# Side-chain swaps in a minibinder against a Tol-Pal thioesterase

The target is the Tol-Pal system-associated acyl-CoA thioesterase from Gammaproteobacteria.

Target sequence: MATDSPFIWTVRVYYEDTDCGGVVYHTAYLRFMERARTEWLRKYGFEQDSLLRDNILFAVHSLEVQYHRPARFNDLLEVSVEIDCKTPASLTFAQKIQHSEFDSLLCSARVKVVCLSADRFRPCKMPASINKEIFGEY

Starting binder sequence: GSSQDVRGSAVFEINGKPVYAEFEAEVDDDEVDIKRLRYRYDGEYYSYDLEPSDDYPDDLFLMLVLWDVDLLLLDLKEEGSLGDYVYYRAR

Here is the predicted structure of the unmutated complex.
Amino acid sequence: MATDSPFIWTVRVYYEDTDCGGVVYHTAYLRFMERARTEWLRKYGFEQDSLLRDNILFAVHSLEVQYHRPARFNDLLEVSVEIDCKTPASLTFAQKIQHSEFDSLLCSARVKVVCLSADRFRPCKMPASINKEIFGEY
Amino acid sequence: GSSQDVRGSAVFEINGKPVYAEFEAEVDDDEVDIKRLRYRYDGEYYSYDLEPSDDYPDDLFLMLVLWDVDLLLLDLKEEGSLGDYVYYRAR
Repeated sequence: MATDSPFIWTVRVYYEDTDCGGVVYHTAYLRFMERARTEWLRKYGFEQDSLLRDNILFAVHSLEVQYHRPARFNDLLEVSVEIDCKTPASLTFAQKIQHSEFDSLLCSARVKVVCLSADRFRPCKMPASINKEIFGEY
Repeated sequence: GSSQDVRGSAVFEINGKPVYAEFEAEVDDDEVDIKRLRYRYDGEYYSYDLEPSDDYPDDLFLMLVLWDVDLLLLDLKEEGSLGDYVYYRAR
């Protein structure tokens, strides 16, 4: 099982993430969430470049996003990562982006990622090491 | 490993519409090798004979249908409920 509390990754909003008025582009939230998932995996000891050398990669299958309130330039955001559902070849993440200073929910999403064999670009079972280290499976 | 031949049909939902798929595949513990895929979507019919070495379909929608079949069969194999014939409907 994943940990009981969500993983949090902190992101600073830069001008590159915003429109000319300093409001974060809707696609920037998706990039923040992807970074958080990458760092979540790294925390368990899995580097994606190493996984790729072992013929494993993760790709987004589908996502659902709700935009609640805008983030602005120079905001400090907390991006959460929780596992909502796991199958042999997929993970569904529940992710939220909140303002670090205020308890203000800015964005929420459910993101389904698929474990692929890199050479075939087709779903395959996650490695035993991932099942063991992240989910405590034998 | 323990590979097995599977035939079946499934209904998936992609972009809010049903995809009616029929397939022939070989499934082992880790991977699915779809040999034949037919599907109906939005009133059109598509049919593919697939090579085991085909990695990147030219058609993004075909790729999504293949991924959904792959995921279904891997789930059923892990559950121990994968028979010679599969019928599945997404809810």

All structures and effects on binding described here are computed predictions, not measurements.

## Leu64 to Arg

The first mutant swaps Leu64 to Arg in the binder's helix, where the leucine makes no lasting contact with the target. The swap is predicted to be beneficial. Arg64 lies against target His61 and hydrogen-bonds to it, probably because its longer, polar-tipped side chain can reach the ring. This mutant becomes the template, the best design so far, on which further swaps are made.

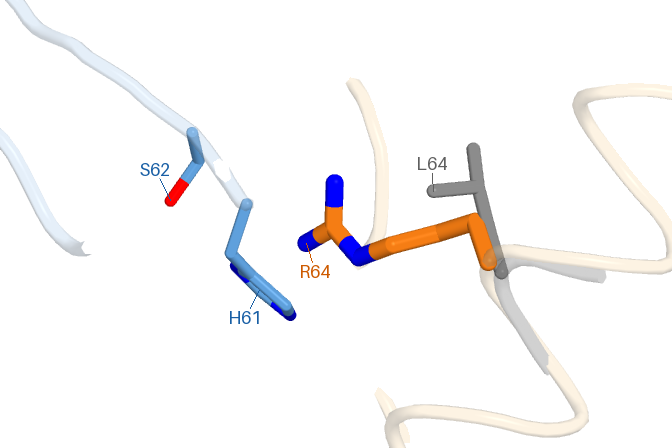
Leu64 to Arg beside target His61 and Ser62, with the old side chain gray, the new one orange and target residues blue. Each close-up shows one of several predicted models, with close polar atoms joined by dashes; the text goes by what most predictions agree on, which may be fewer bonds.

## Asp28 to Thr

Asp28, a binder loop residue with no stable partner on the target, becomes Thr. The predicted effect is neutral. Threonine finds no partner either, and the template keeps Asp28.

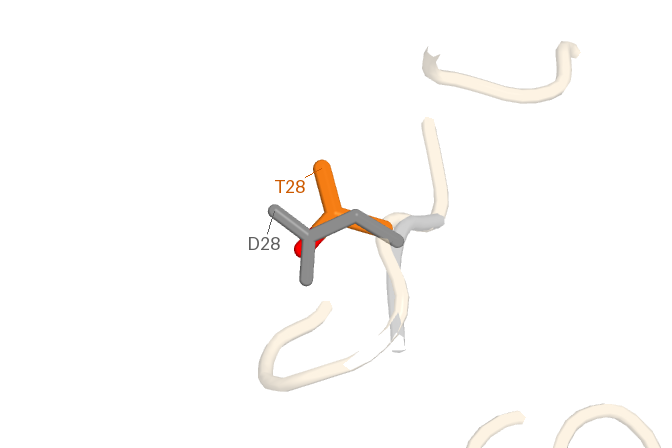
Asp28 to Thr, with no target residue near enough to draw.

## Arg64 to Leu and Asp68 to Gly

Binder Arg64 and Asp68 both hydrogen-bond to target His61 from the helix. Returning the first to Leu while changing the second to Gly gives a predicted loss. Neither replacement engages the target, and binder Trp67 loses contact with target Val114. Undoing the earlier gain could explain the result by itself, so the cost of Gly68 is uncertain. Both swaps are dropped.

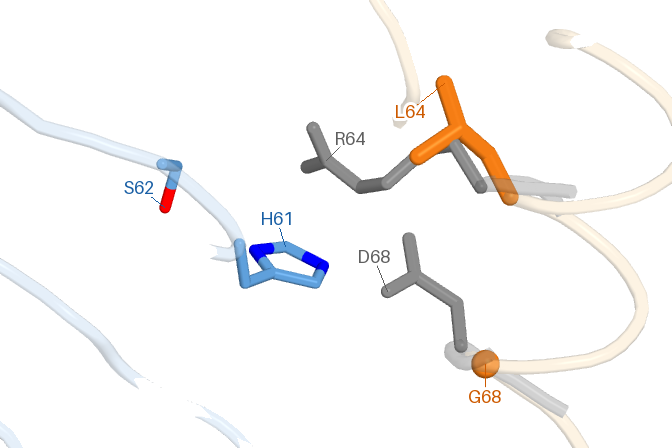
Arg64 to Leu and Asp68 to Gly, with target His61 and Ser62.

## Glu31 to Phe and Ile34 to Trp

Binder Glu31, in a loop, forms a salt bridge with target Arg120, while Ile34, on the binder's third strand, grazes target Arg122. Swapping them to Phe and Trp, respectively, is predicted to be deleterious.

Phe31 gives up the bridge and only skims target Arg120 and Pro123. Trp34 does settle against target Arg122, and binder Asp33 and Asp75 pick up target Arg120 and Thr87. The contacts offer no clear explanation for the loss, and the template stands.

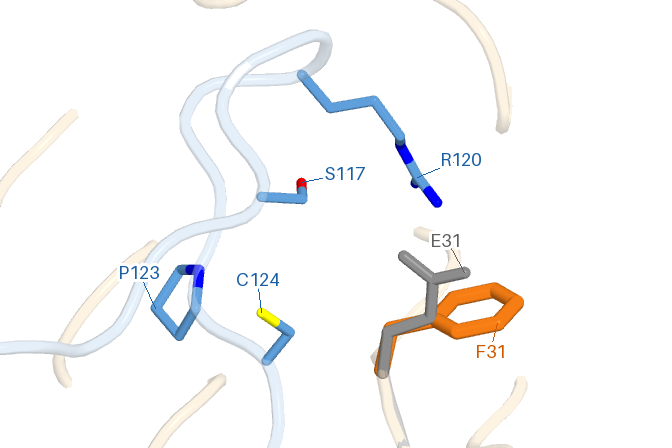
Glu31 to Phe near target Ser117, Arg120, Pro123 and Cys124.

## Trp67 to Met and Asp68 to His

In the binder's helix, Trp67 becomes Met and Asp68 becomes His. The tryptophan covers target His61, Val114, Leu116, Phe121 and Pro123 and hydrogen-bonds to the Phe121 backbone, while the aspartate bonds to His61. The result is a large predicted loss.

Met67 retains only target His61 and Pro123, and His68 hardly reaches His61. Binder Met63 and Arg64 also lose their partners. Methionine lacks the broad ring and NH donor that seem to suit this largely nonpolar patch, although His68 may share the blame. Neither swap is kept.

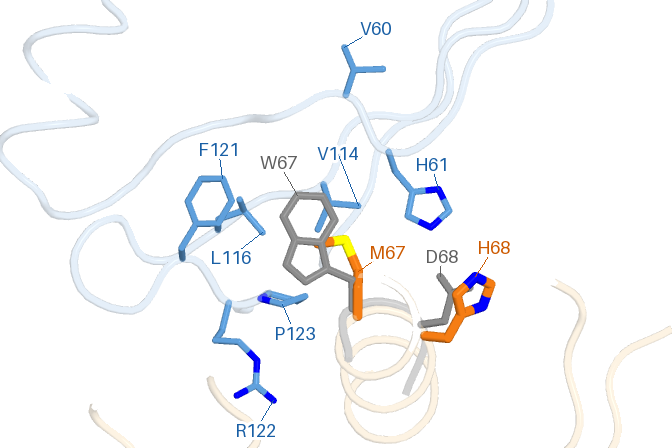
Trp67 to Met and Asp68 to His among target residues including His61, Val114, Leu116, Phe121 and Pro123.

## Leu71 to Phe and Glu78 to Leu

Farther along the binder's helix, Leu71 becomes Phe and Glu78 becomes Leu. Leu71 nestles against target Ala89, Val114 and Pro123, while Glu78 touches target Pro88 and pairs with the charge of Lys125. This mutant is predicted to be strongly deleterious and is set aside.

Phe71 adds target Leu116 to its contacts, and Leu78 rests on Pro88 and Lys125, but the binder shifts. Its Asp30 and Val32 lose their backbone hydrogen bonds to target Lys125 and Arg120, and its Val32 and Tyr56 turn to target Arg122. The larger ring may wedge the binder out of position, though its effect is not isolated.

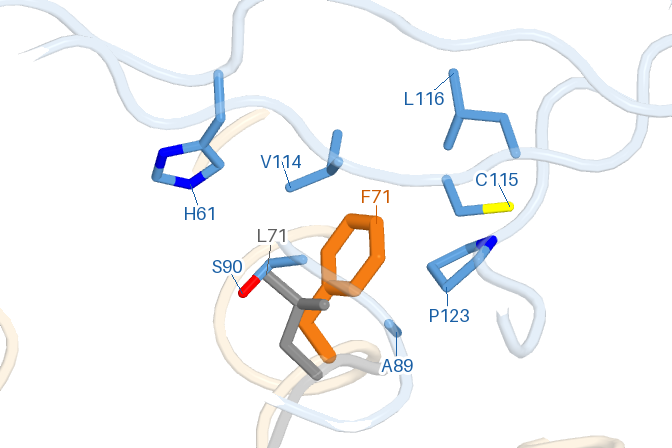
Leu71 to Phe amid target residues including Ala89, Val114, Leu116 and Pro123.

## Trp67 to Phe and Asp70 to Tyr

Binder Trp67, which spans the patch around target Phe121, becomes Phe. Its helix neighbour Asp70, which forms a salt bridge with target Arg122 and touches Pro123, becomes Tyr. A large loss is predicted, and the template is unchanged.

The binder can no longer be placed reliably, so there are no new contacts to interpret. Removing both the indole's hydrogen bond and the aspartate's charge is a plausible cause.

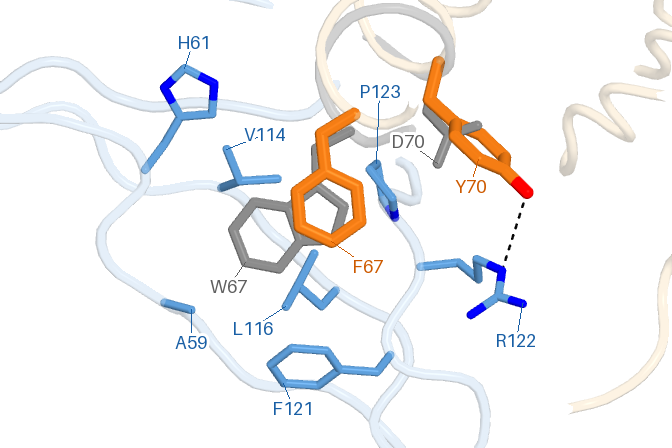
Trp67 to Phe and Asp70 to Tyr, with target residues including His61, Phe121, Arg122 and Pro123.

## Asp30 to Asn and Glu78 to Gly

Binder Asp30, whose loop backbone hydrogen-bonds to the backbone of target Lys125, becomes Asn. Binder Glu78, the partner of target Pro88 and Lys125, becomes Gly. Together they are predicted to be neutral, so the template stays.

Asn30 keeps the backbone bond, which needs no particular side chain, while Gly78 leaves the interface. The Glu78 salt bridge thus appears dispensable, which casts more suspicion on Phe71 in the earlier pair.

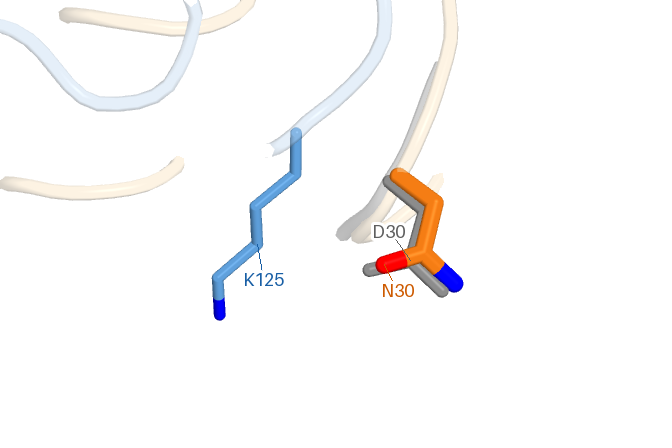
Asp30 to Asn beside target Lys125.

## Ser2 to Pro and Asp30 to Tyr

In the binder's loops, Ser2 becomes Pro and Asp30 becomes Tyr. The serine has no persistent target contact, and the aspartate has its backbone bond to target Lys125. This pair brings a predicted gain.

Tyr30 preserves the bond and also lies against Lys125, whose long carbon chain can suit an aromatic ring. Pro2 stays out of contact, making the tyrosine the likelier contributor, though neither is tested alone. Both enter the template.

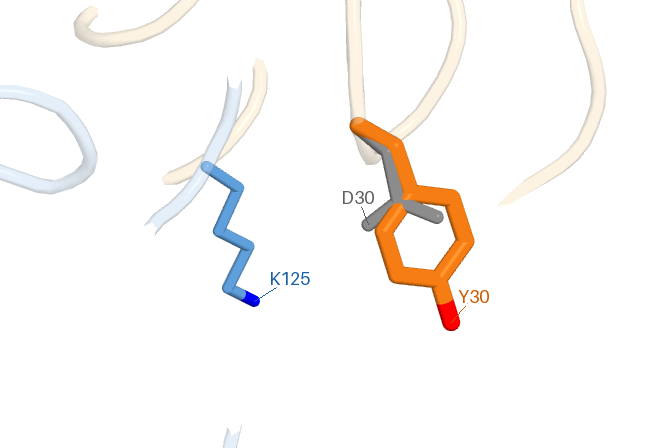
Asp30 to Tyr beside target Lys125.

## Val32 to Leu and Leu66 to Trp

Val32, on the binder's third strand, hydrogen-bonds through its backbone to target Arg120, and Leu66, on the helix, brushes target Arg122. Changing them to Leu and Trp, respectively, produces a large predicted loss.

Trp66 presses on target Arg122, the Leu32 backbone bonds to that same arginine, and binder Asp33 pairs with target Arg120. Meanwhile binder Tyr30 lets go of target Lys125 entirely. Added bulk at either position may displace the strand and its adjoining loop. The swaps are discarded.

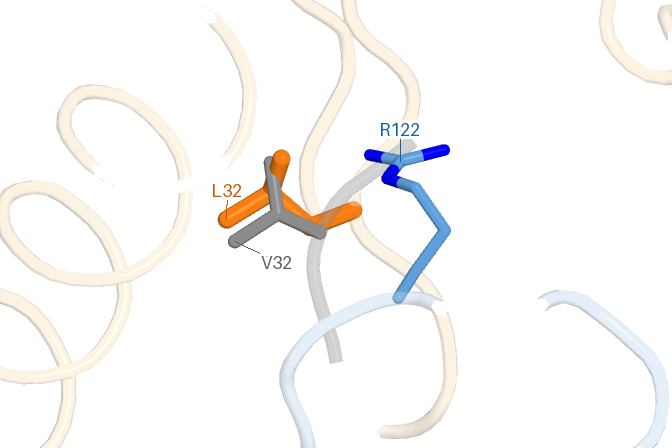
Val32 to Leu next to target Arg122.

## Ile34 to His and Asp68 to Gly

Binder Ile34, lightly touching target Arg122, becomes His, and binder Asp68, bonded to target His61, becomes Gly. The combination is predicted to be strongly deleterious and is not carried forward.

His34 remains marginal, and Gly68 makes no stable contact. Binder Arg64 also releases target His61, and binder Val32 loses its bond to target Arg120, which gains a salt bridge with binder Asp33. Asp68 may help position Arg64, as the Met67 and His68 mutant also suggests, and glycine tends to destabilize helices. A cost from His34 cannot be excluded.

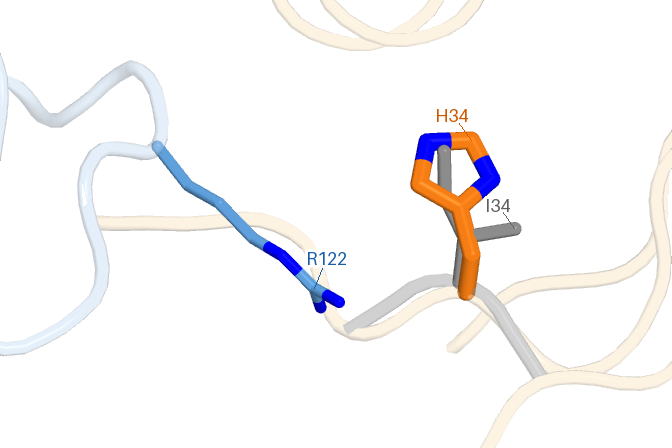
Ile34 to His next to target Arg122.

## Ile34 to Met and Leu66 to Pro

Binder Ile34 and Leu66, both at the fringe of target Arg122, become Met and Pro. The prediction is a loss, leaving the template as it is. Both replacements still only graze the arginine, but binder Met63 comes away from target Phe121. Proline lacks the backbone NH that a helix needs and may distort this stretch, although Met34 could also contribute.

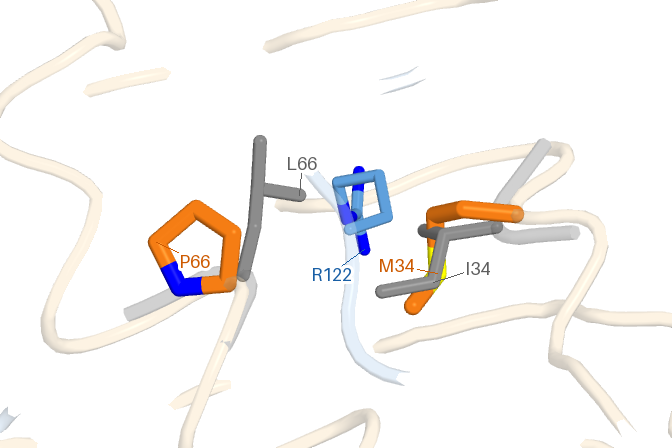
Ile34 to Met and Leu66 to Pro, with target Arg122.

## Val32 to Glu and Leu74 to Tyr

Binder Val32, with its backbone bond to target Arg120, becomes Glu. Leu74, which meets target Pro123 and Cys124 from the binder's helix, becomes Tyr. The predicted loss is large, and neither swap is retained.

Tyr74 extends its reach to target Ala89 and Lys125, bonding to the lysine's backbone, and binder Asp75 engages target Thr87 and Pro88. However, the Glu32 backbone switches to target Arg122, binder Tyr30 loses Lys125, and binder Met63 loses target Phe121. A similar rearrangement accompanies the earlier large losses with Phe71 and with Leu32, suggesting that new contacts do not repay disturbing this loop and strand.

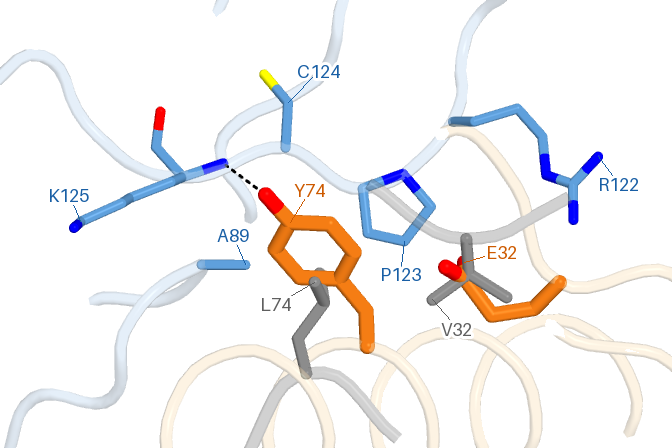
Leu74 to Tyr and Val32 to Glu, with target Ala89 and Arg122 through Lys125.

## Leu66 to Met and Asp75 to Asn

On the binder's helix, Leu66 skims target Arg122, and Asp75 skims target Thr87 and Pro88. Swapping them to Met and Asn is predicted to be neutral. Met66 sits more closely on Arg122 and Asn75 on Pro88, while binder Asp55 touches Arg122 and forms a salt bridge with target Arg120. Why these additions bring no gain is unclear. The template is retained.

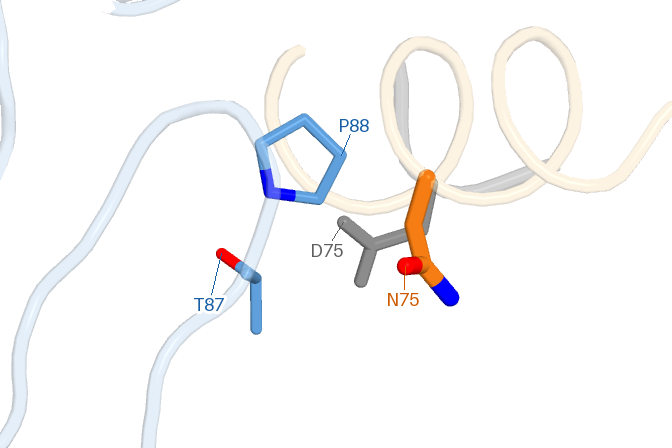
Asp75 to Asn near target Thr87 and Pro88.

## Ser9 to Arg and Tyr56 to Pro

Ser9, on the binder's first strand and without a regular target partner, becomes Arg. Binder Tyr56, a loop residue that rests on target Arg120 and Phe121 and hydrogen-bonds to the backbone of Asp119 and Arg120, becomes Pro. The mutant is predicted to be beneficial.

Pro56 keeps only the Phe121 contact, Arg9 makes none, and binder Leu66 closes onto target Arg122. Proline may stiffen the loop in a useful shape, but the contacts alone do not explain the gain, and Arg9 may play a part. Both swaps join the template.

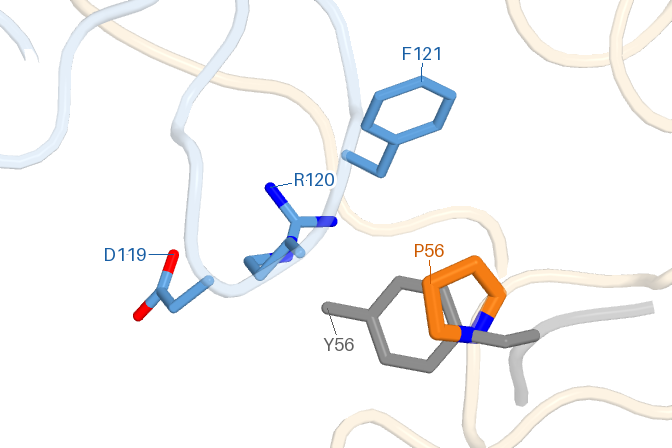
Tyr56 to Pro with target Asp119, Arg120 and Phe121.

## Glu31 to Arg

Swapping binder Glu31 to Arg reverses the charge of a residue paired with target Arg120. Essentially no change is predicted. Arg31 lies against Arg120 despite their like charges, and binder Asp33 takes up a salt bridge with that target residue, perhaps compensating. The template keeps Glu31.

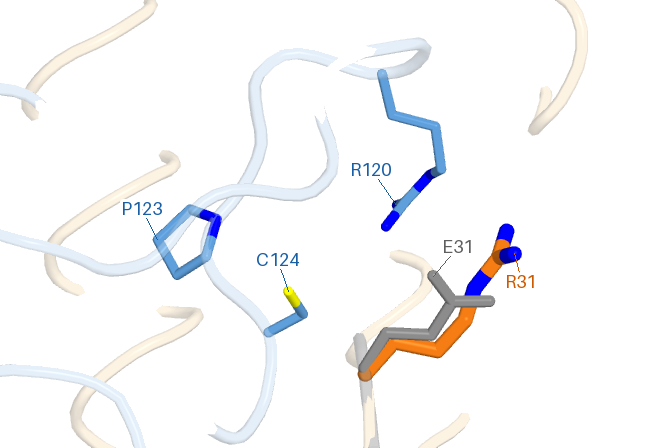
Glu31 to Arg near target Arg120, Pro123 and Cys124.

## Glu31 to Ser and Glu78 to Val

Binder Glu31 and Glu78, salt-bridged to target Arg120 and Lys125, become Ser and Val. The pair is predicted to be neutral and is not adopted. Ser31 only brushes target Arg120 and Pro123, while Val78 maintains the contact with target Pro88. Both bridges seem to add little, possibly because water competes for these charges.

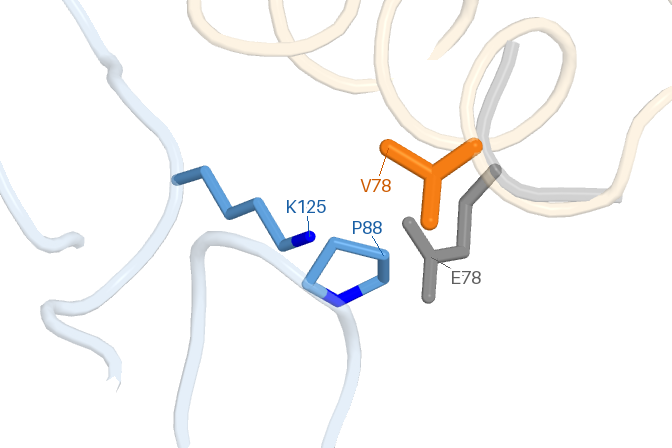
Glu78 to Val beside target Pro88 and Lys125.

## The resulting design and what the target favors

The best design combines Leu64 to Arg, Ser2 to Pro, Asp30 to Tyr, Ser9 to Arg and Tyr56 to Pro. It shows a large predicted gain over the start, and its interface is modelled with confidence.

Final binder sequence: GPSQDVRGRAVFEINGKPVYAEFEAEVDDYEVDIKRLRYRYDGEYYSYDLEPSDDPPDDLFLMRVLWDVDLLLLDLKEEGSLGDYVYYRAR

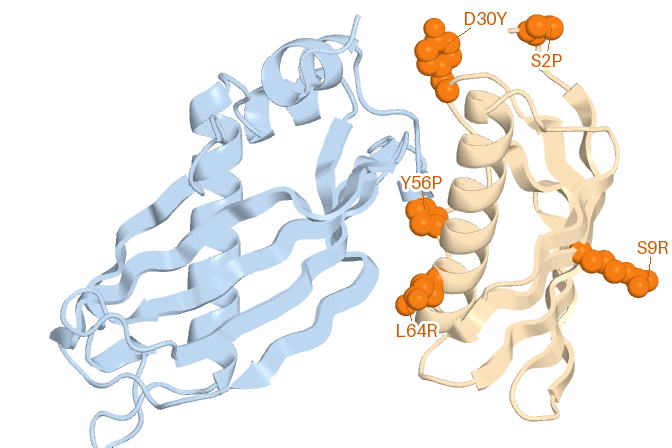
The whole final complex, with the target pale blue, the binder pale orange and side chains that differ from the start as orange spheres.

The predictions favor a binder helix that lays nonpolar side chains across target Ala89, Val114, Leu116, Phe121 and Pro123. Binder Trp67 supplies a broad ring and a hydrogen-bond donor, supported by Met63, Leu71 and Leu74. Polar binder residues border this core, with Arg64 and Asp68 bonding to target His61 and the acidic Asp70 meeting target Arg122.

Outside the helix, they favor backbone bonds from binder positions 30 and 32 to target Lys125 and Arg120, with an aromatic ring at 30, valine at 32 and a compact Pro56 against target Phe121. Binder positions 31 and 78 tolerate several side chains and appear not to need their salt bridges.

The swaps to avoid, bearing in mind that each is tested in a pair, are those that shrink binder Trp67, remove Asp68, enlarge Val32, Leu71 or Leu74, or put proline in the middle of the helix. Extra contacts come with predicted losses when the binder's loop and strand give up their original backbone bonds to the target.